# Antibody swaps against an ArsR family transcriptional regulator

Target, an ArsR family transcriptional regulator: MCNDVSCKPPEDVPPNWLRLRNFVRALRFPTRWLIIRYIGNGSRSTREIYEYLIKKGEQLTKSGLYYHLSELKNAGIIEVAGYIEEGGGAPEKVWRLKTKKIVINLLETEEAGD

Starting antibody Fv, numbered sequentially along each chain: VH: QVQLQQSGPRLVRPSQTLSLTCAISGDSVSSDDVLWSWIRQSPSRGLEWLGRTFFDLSEFNKYAVSVESRITVNPDTSRNQFTLQLNSVTPEDTALYYCARDYWEDFGYAYIDYWGQGTLVTVSS VL: QSALTQPASVSGSPGQSITISCTGTSSNIGKYDQVHWYQQHPDKAPKVLLYEVSNLASGVSSRFSGSKSGNTASLTISGLQAEDQADYHCQSYDSKNRWVFGGGTKLTVL

Structure prediction before any mutation:
């Protein structure tokens, strides 16, 4: 069994293992948990998230934040809720949680396709 | 490498509509990480920002106050281009027209990092 | 007239430093740090030199620098060279008129 999250899984891996693997890859960084908590039940712009993380003592660049947000988005954890403008700035992405809990059924059935 | 290739007429008569097209290569008009703008330049007024479009969201389109009643900027995602339409032109609209990409490296402040080749449009009888 | 005021022309000799001013109002340069500078050689499109007052665009010489104070932004070119002979344009965001440009400054290298 591949135990590196970057490895390709075996062909016969159950769908629930693939979902678990994808969420583990997205959520294994503490910084991403800070992002999730800061967004909470509301929404936060990319700038607000960056300023929050810097205030909490995180050492990250703008590109590092974009990578974290991309990974969370691709895992289906966050989504773009809209865009805002401030002064002459470009429309800035506003983020919200797409899901607030993850459920992995250890016992899979053939009903998953319905 | 981003490139902007302009096309459109070089002579337009007064009261008609000026239409220009900017074809994009090396980027996407439907990117929500950049903006697409039109600027013109004349000896009497220098550079003038005319307007911009963002992604496919027309509520974020912005236009210069001086032309906002006459201007439309639209993306065309199927052809990866964006257009300028300026209605009811007069000889004062004679200028060198540029399309442009607005980009930013930090949170929030766009500047123009790529320009089209320019199209000199004369408005005359 | 242009929303931002630049001198129509400035000149300098090779090796000297020169400064081009861009004066606006409290609705633009006095309010926002969204001040950009572009260089334009004859028959070419403008090229960004500085963004957000003082940040050098990629590939631009450190001989170019920018600052602002109150309602006036400044572009300084040190160690003036022949290839610096060009038009220079400032741009600012304005709370009422959106993006506005200066009238441009023609720099002559003597």
């Amino acid at each position: 069994m591949c135990n590196d999250v970057s490895c390709k899984p075996p062909e016969d891996v159950p769908p629930n293992w693939l979902r678990l693997r994808n969420f583990v890859r997205a959520l294994r960084f503490p910084t991403r948990w800070l992002i999730i908590r800061y967004i909470g039940n509301g929404s936060r712009s990319t700038r607000e998230i960056y300023e929050y993380l810097i205030k909490k003592g995180e050492q990250l660049t703008k590109s590092g934040l974009y990578y974290h947000l991309s990974e969370l988005k691709n895992a289906g954890i966050i989504e773009v809720a809209g865009y805002i403008e401030e002064g002459g700035g470009a429309p800035e992405k506003v983020w919200r949680l797409k899901t607030k809990k993850i459920v992995i059924n250890l016992l899979e059935t053939e009903e998953a396709g319905d | 490498q981003v490139q902007l290739q302009q096309s459109g007429p070089r002579l337009v008569r007064p009261s008609q509509t000026l239409s220009l097209t900017c074809a994009i290569s090396g980027d996407s008009v439907s990117s929500d990480d950049v903006l697409w703008s039109w600027i013109r330049q004349s000896p009497s007024r220098g550079l003038e920002w005319l307007g911009r479009t963002f992604f496919d969201l027309s509520e974020f389109n912005k236009y210069a106050v001086s032309v906002e009643s006459r201007i439309t900027v639209n993306p065309d995602t199927s052809r990866n281009q964006f257009t300028l339409q300026l209605n009811s032109v007069t000889p004062e609209d004679t200028a060198l027209y540029y399309c442009a990409r607005d980009y930013w490296e930090d949170f929030g402040y766009a500047y123009i990092d790529y320009w089209g080749q320019g199209t000199l449009v004369t408005v005359s009888s | 007239q242009s929303a931002l005021t630049q001198p129509a022309s400035v000149s300098g000799s090779p090796g000297q430093s020169i400064t081009i001013s861009c004066t606006g109002t409290s609705s633009n340069i006095g309010k926002y740090d969204q001040v950009h500078w572009y260089q334009q050689h004859p028959d070419k499109a403008p090229k960004v030199l500085l963004y957000e007052v003082s940040n050098l665009a990629s590939g631009v010489s450190s001989r170019f620098s920018g600052s602002k104070s109150g309602n006036t932004a400044s572009l300084t070119i040190s160690g003036l060279q022949a290839e610096d002979q060009a038009d220079y344009h400032c741009q600012s965001y304005d709370s009422k008129n959106r993006w506005v440009f200066g009238g441009g400054t023609k720099l002559t290298v003597l």

Every structure here is predicted, and every binding outcome is computed from those modelled interfaces rather than measured.

## CDR-H3 and the target's helices

What happens when VH E105->D shortens an acidic side chain in CDR-H3?

The swap is predicted to boost binding greatly, and this design becomes the current lead. The glutamate only grazes target K62, and the aspartate only grazes target P91, so their own contacts do not explain the gain. Elsewhere, VH W104 settles against target Y83, VH R52 gains a hydrogen bond to the target G89 backbone, and VH D32 leaves target Y83 and K93 for a salt bridge with target K73. The shorter side chain may let the loops seat differently.

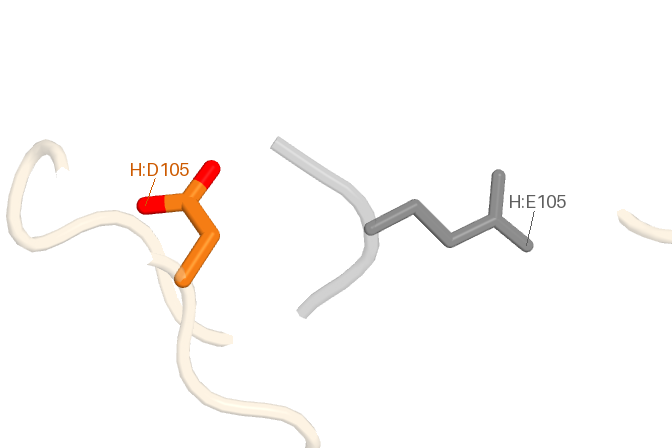
VH E105->D, with the old binder laid onto the new pose, the old side chain gray and the new one orange; target residues, blue in close-ups, are too distant to appear. Here and below, any dashes link polar atoms that lie close in one sampled model; the text goes by what most predictions agree on, which may be fewer bonds.

How does the current lead respond to VH F107->M, which trades a CDR-H3 ring for a flexible chain?

It ranks higher, and the swap is kept. Both residues rest against target T46, R47, Y50 and K62 and make a backbone hydrogen bond to target R47. Methionine exchanges contact with target L65 for target Y66. Its pliable, nonpolar chain may fit this helical surface better than a rigid ring.

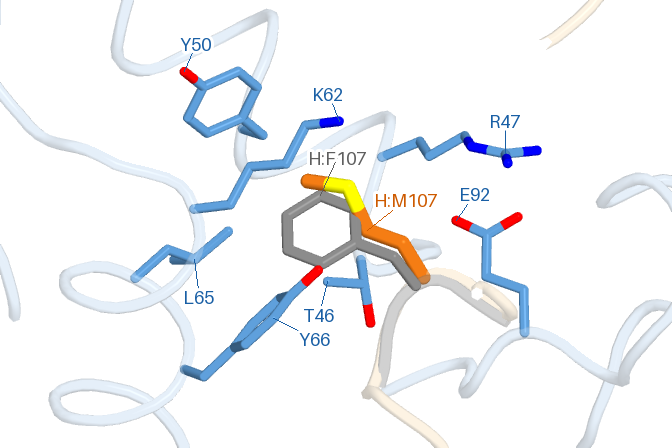
VH F107->M among target T46, R47, Y50, K62, L65 and Y66.

What if VH D105->E restores the glutamate while VL N55->K changes CDR-L2?

The pair is predicted to be severely damaging and is dropped. In the current lead, VH D105 now lies against target Y66 and hydrogen-bonds to it. Glutamate holds no steady contact, and the pose shifts. Neither residue at VL 55 engages the target consistently. Together with the first step, this points toward VH 105, although the VL swap is not tested alone.

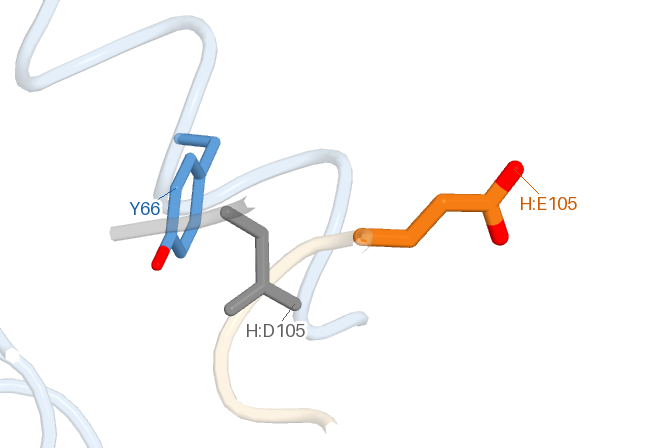
VH D105->E beside target Y66.

How does a polar amide fare in CDR-H3, as VH M107->N?

It ranks far lower, so methionine stays. The variant cannot be placed reliably on the target, leaving its contacts unknown. Asparagine is shorter and costlier to remove from water, so it probably cannot replace methionine's packing against the target's helices.

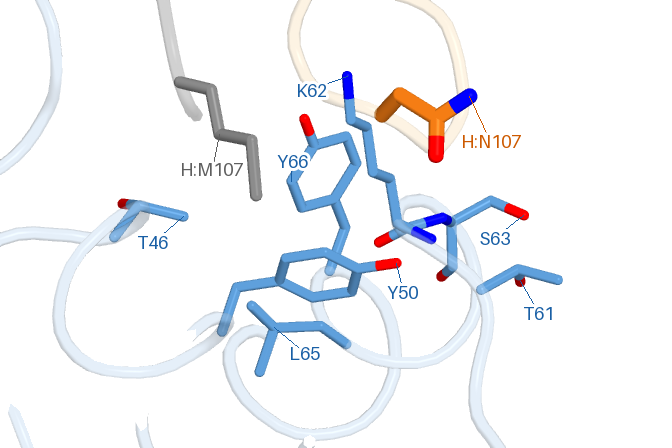
VH M107->N laid onto the earlier design's pose, near target T46, Y50, K62, L65 and Y66.

What follows from VH D105->M / VL Y32->N, in CDR-H3 and CDR-L1?

These swaps are predicted to weaken binding sharply, and neither is kept. VH M105 makes a backbone hydrogen bond with target Y66 but loses the packing there, while neighboring VH D106 loses its backbone bonds to target T46 and K93. VL Y32 lies against target R47, G87 and G88 and bonds to the target E86 backbone, whereas asparagine offers only a bond to the target G87 backbone. Either swap could be responsible.

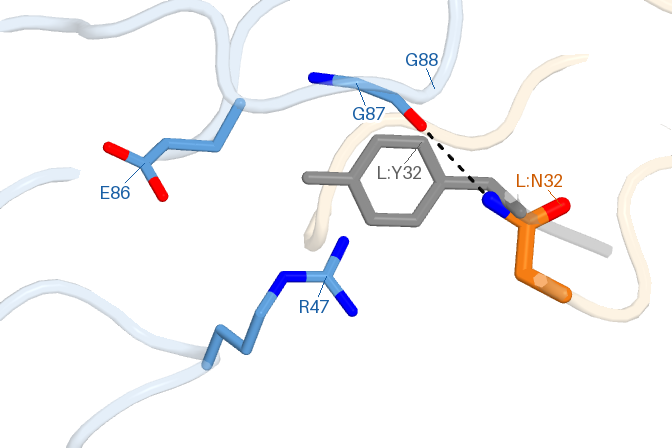
VL Y32->N with target R47, E86, G87 and G88.

What does an added negative charge in CDR-H3, VH Y109->D, do?

It is expected to hurt, and the current lead stands. Tyrosine brushes target R47 and K62, but aspartate forms no lasting contact with either positive side chain. VL Y32 loses its packing against target G88, while VL Q34 and VH W104 gain contacts. These mixed changes do not clearly explain the decline, but they show that nearby opposite charges need not pair.

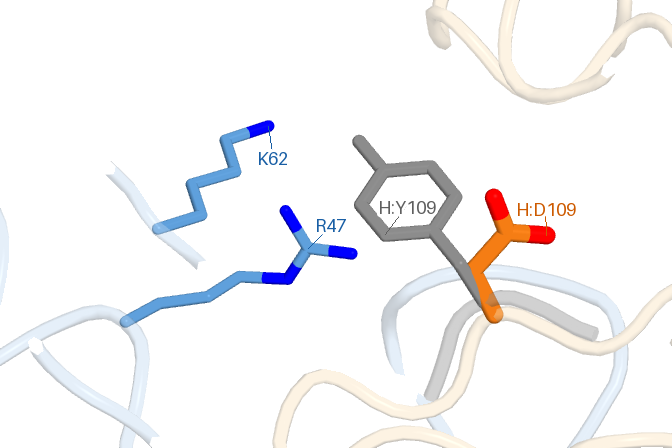
VH Y109->D near target R47 and K62.

## CDR-H2, CDR-H3 and the target's strands and loop

How does VH R52->Q, which removes a positive charge from CDR-H2, compare?

It is predicted to diminish binding, so arginine remains. Glutamine preserves the hydrogen bond to the target G89 backbone, but VL N97 loses its own bond and packing there. VH F54 and W104 gain contact with target A90. Arginine's reach or charge may help position this target loop between VH and VL.

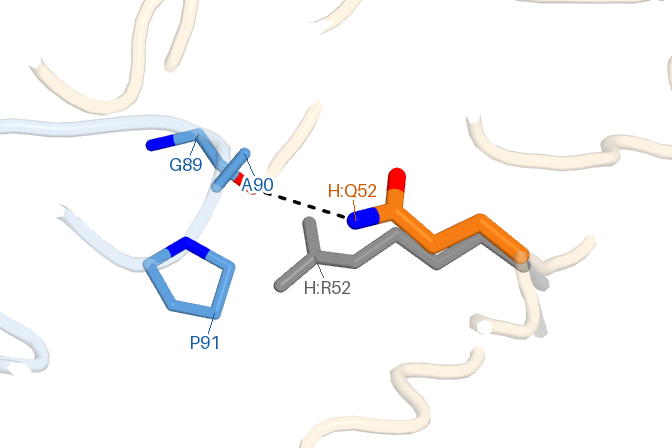
VH R52->Q beside target G89, A90 and P91.

Where does VH D106->G / VL Y32->H, in CDR-H3 and CDR-L1, rank?

The pair ranks much lower and is discarded. VH D106 forms a salt bridge with target K93 and fits against target T46, Y66, K93 and W95. Glycine retains only the backbone hydrogen bonds, and adjacent VH D105 loses target Y66. Histidine at VL 32 merely skims target G87 and G88, without tyrosine's packing or hydrogen bond. Preserving the VH 106 backbone bonds is apparently not enough, though the cost cannot be divided between the swaps.

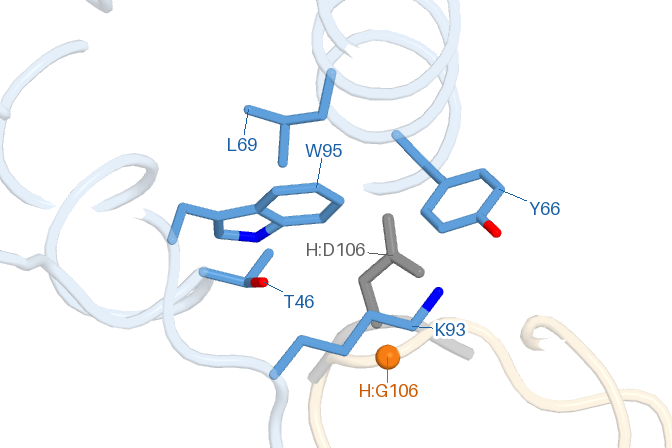
VH D106->G with target T46, Y66, L69, K93 and W95.

What is the net effect of VH F60->N / VH Y109->E, in CDR-H2 and CDR-H3?

The combination is predicted to weaken binding and is not carried forward. VH E109 does form a salt bridge with target R47. However, asparagine at VH 60 gives up the phenylalanine's packing across target Y83, E85 and P91. The new charge pair plausibly fails to repay that loss, or an acid at VH 109 may itself be unfavorable, as the aspartate suggests.

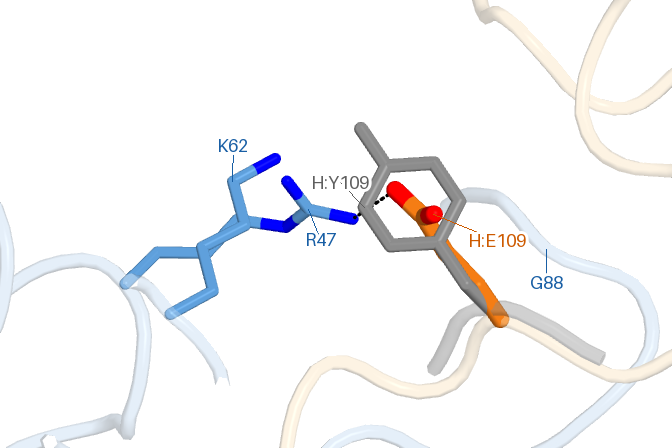
VH Y109->E with target R47, K62 and G88.

## CDR-L3, CDR-H3 and the target's glycine-rich loop

What comes of removing a hydroxyl from CDR-L3 with VL Y93->F?

The swap is predicted to be tolerated, ranking about level, and the current lead keeps its tyrosine. Both rings lie against target G88 and G89, where the absence of side chains exposes the backbone. The hydroxyl seems to add little.

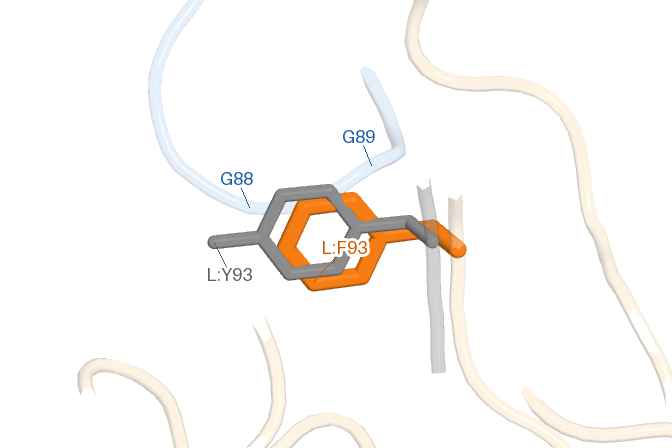
VL Y93->F beside target G88 and G89.

How does CDR-H3 respond to two glutamates, VH D105->E / VH A110->E?

They are expected to hurt badly, and both are dropped. VH E105 contacts target S63 instead of Y66, while VH E110, like the alanine, hardly reaches target A90. The pose shifts, and VH D106 loses its backbone bonds to target T46 and K93. This agrees with the earlier results for glutamate at VH 105, though VH 110 may contribute.

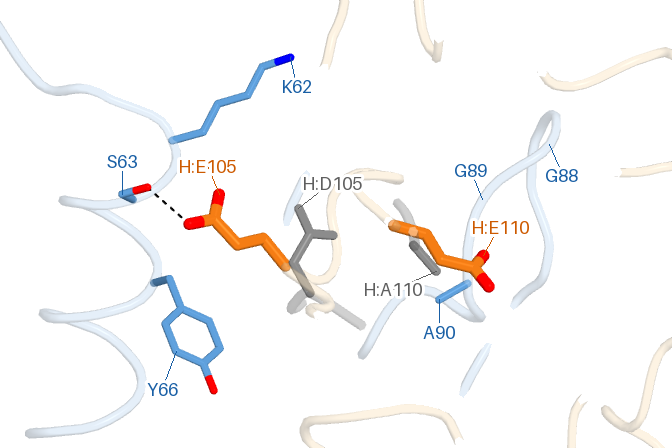
VH D105->E / VH A110->E with target K62, S63, Y66 and A90.

What about VH G108->A / VL Y93->N, which enlarges a CDR-H3 residue and shrinks one in CDR-L3?

This step is predicted to diminish binding greatly, leaving the current lead in place. Locally, contacts grow: where glycine makes only glancing contact, alanine presses against target G87 and G89 and forms a backbone bond with target A90. VL N93 gives up packing against target G89 but bonds to the target G88 backbone. Meanwhile VH R52, VH D106 and VL Q34 each lose a hydrogen bond to the target. The added methyl may disturb the surrounding fit, but its effect is not isolated.

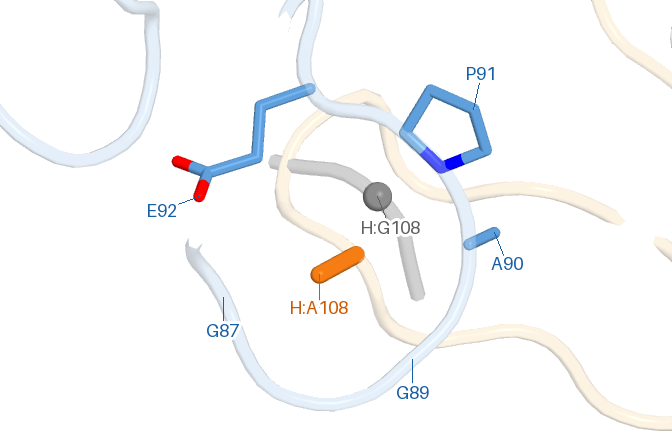
VH G108->A with target G87, G89, A90, P91 and E92.

How does an aromatic ring fare in CDR-H3, as VH D105->F alone?

It is predicted to be highly damaging, so aspartate stays. Phenylalanine still touches target Y66 but loses the hydrogen bond. VH D106 also loses its backbone bonds and its salt bridge to target K93. Every design with glutamate, methionine or phenylalanine at VH 105 ranks far below its aspartate counterpart, suggesting that a short polar side chain lets this stretch of loop seat closely.

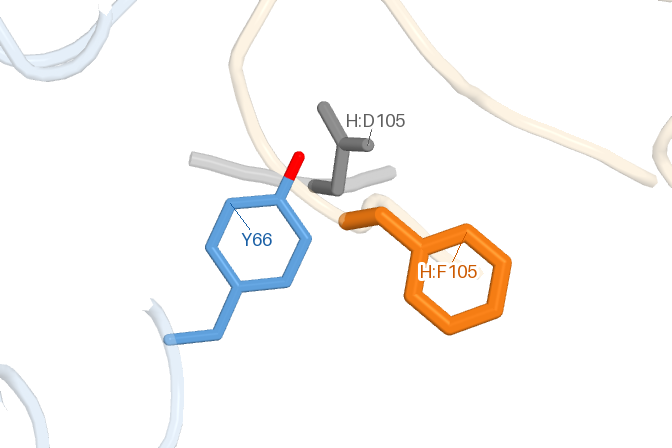
VH D105->F beside target Y66.

What happens when VH A110->V adds a branched side chain to CDR-H3?

The design ranks far lower, and alanine is retained. Valine turns a faint touch on target A90 into firm packing, but VL Y32 loses target G87, and VL N97 loses its bond and packing with target G89. The extra bulk may nudge the target loop away from VL, which would also fit the earlier pair containing VH E110.

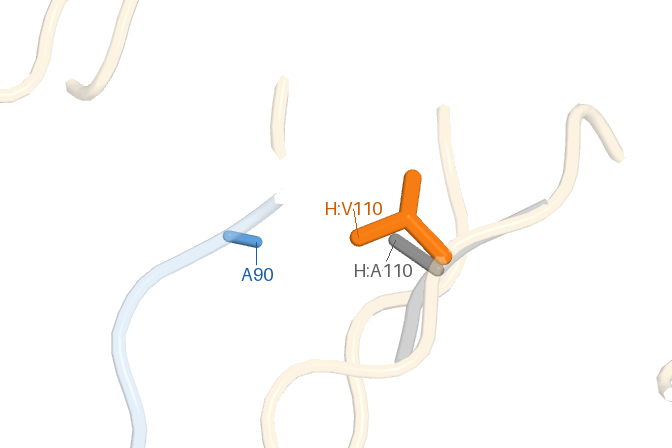
VH A110->V next to target A90.

## The flanks of CDR-H3 and neighboring CDR-L3

What results from replacing two CDR-H3 aromatics, VH W104->L / VH Y109->N?

The pair is predicted to be advantageous, and both swaps enter the current lead. Tryptophan lies against target Y83 and P91 and bonds to the latter's backbone, whereas leucine only brushes target A90 and P91. VH 109 stays peripheral, now skimming target R47 and Y66. In CDR-H1, VH D32 leaves target K73 and regains target Y83, while VH D33 recovers its salt bridge to target K93. Smaller side chains may permit this reseating, although some VL contacts are lost and neither swap can be credited alone.

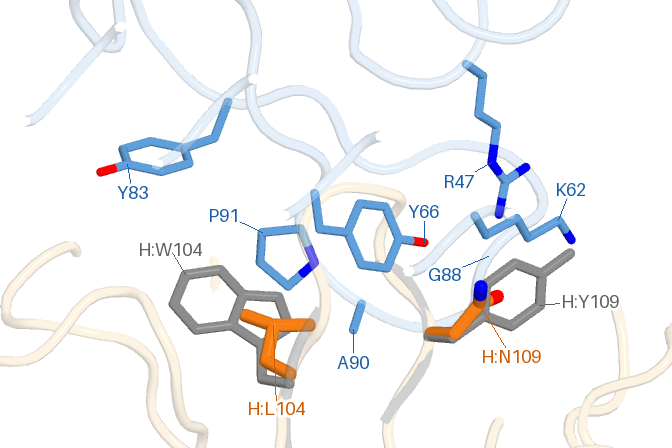
VH W104->L / VH Y109->N with target R47, K62, Y66, Y83, A90 and P91.

Does lengthening the CDR-H3 amide, VH N109->Q, change the ranking?

The design ranks about the same, so asparagine stays. Glutamine grazes target K62 instead of R47 and Y66, and VL W99 loses a hydrogen bond to the target G89 backbone without evident cost. Either neutral amide seems to suit this lightly engaged position.

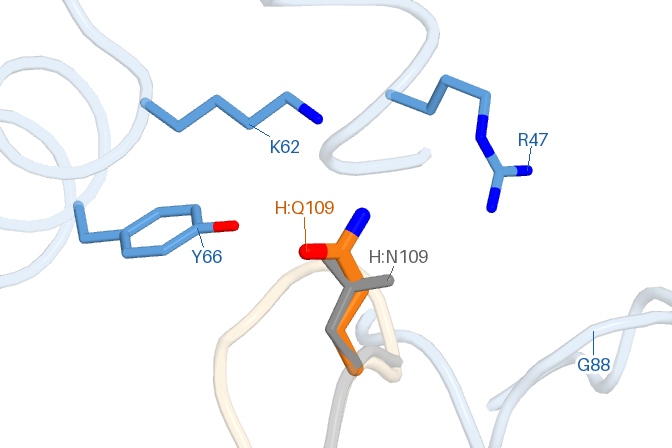
VH N109->Q near target R47, K62, Y66 and G88.

What does exchanging a CDR-L3 ring for a small polar group, VL Y93->S, do?

It is expected neither to help nor to hurt appreciably, and is not adopted. Serine loses packing against target G89 but still touches target G88 and bonds to its backbone. New contacts from VL Y32, D94 and N97 may offset the bonds that VH R52 and VL W99 lose to target G89. A ring thus appears optional here, which casts more suspicion on VH G108->A in the earlier pair, though that step involves asparagine and a different lead.

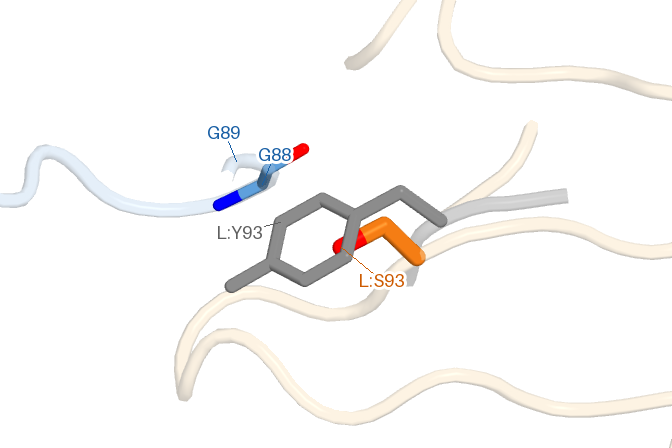
VL Y93->S beside target G88 and G89.

## The whole interface

The best design carries VH W104->L / VH E105->D / VH F107->M / VH Y109->N, with VL unchanged. It ranks far higher than the start, and its interface is modelled with confidence.

Final design: VH: QVQLQQSGPRLVRPSQTLSLTCAISGDSVSSDDVLWSWIRQSPSRGLEWLGRTFFDLSEFNKYAVSVESRITVNPDTSRNQFTLQLNSVTPEDTALYYCARDYLDDMGNAYIDYWGQGTLVTVSS VL: QSALTQPASVSGSPGQSITISCTGTSSNIGKYDQVHWYQQHPDKAPKVLLYEVSNLASGVSSRFSGSKSGNTASLTISGLQAEDQADYHCQSYDSKNRWVFGGGTKLTVL

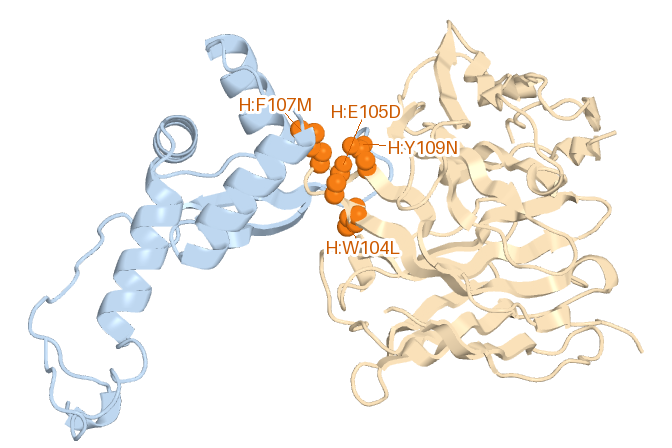
The final complex, with the target pale blue, the binder pale orange and the side chains that differ from the start as orange spheres.

The predictions favor an interface centered on VH 105 to 107. A short aspartate at VH 105 hydrogen-bonds to target Y66. Another at VH 106 pairs with target K93 while its backbone bonds to target T46 and K93. VH 107 suits a flexible hydrophobe among target T46, R47, Y50, K62 and Y66, with methionine ahead of phenylalanine.

Around this core, the favored design places acidic VH D32 and D33 by target K93, and nonpolar VH F54, L57 and F60 over the target Y83 and P91 patch, although none of these is tested alone. Arginine, which engages target E85 and G89, is preferred to glutamine at VH 52. Leucine at VH 104 works together with a neutral amide at VH 109, and VL 93 accepts tyrosine, phenylalanine or serine.

The predictions argue against larger residues at VH 105 or 110, asparagine at VH 107 and acids at VH 109. On the weaker evidence of paired swaps, they also favor leaving VH F60, VH D106, VH G108 and VL Y32 alone. Above all, they favor side chains that let the loops seat together, since a new local contact often comes with larger losses nearby.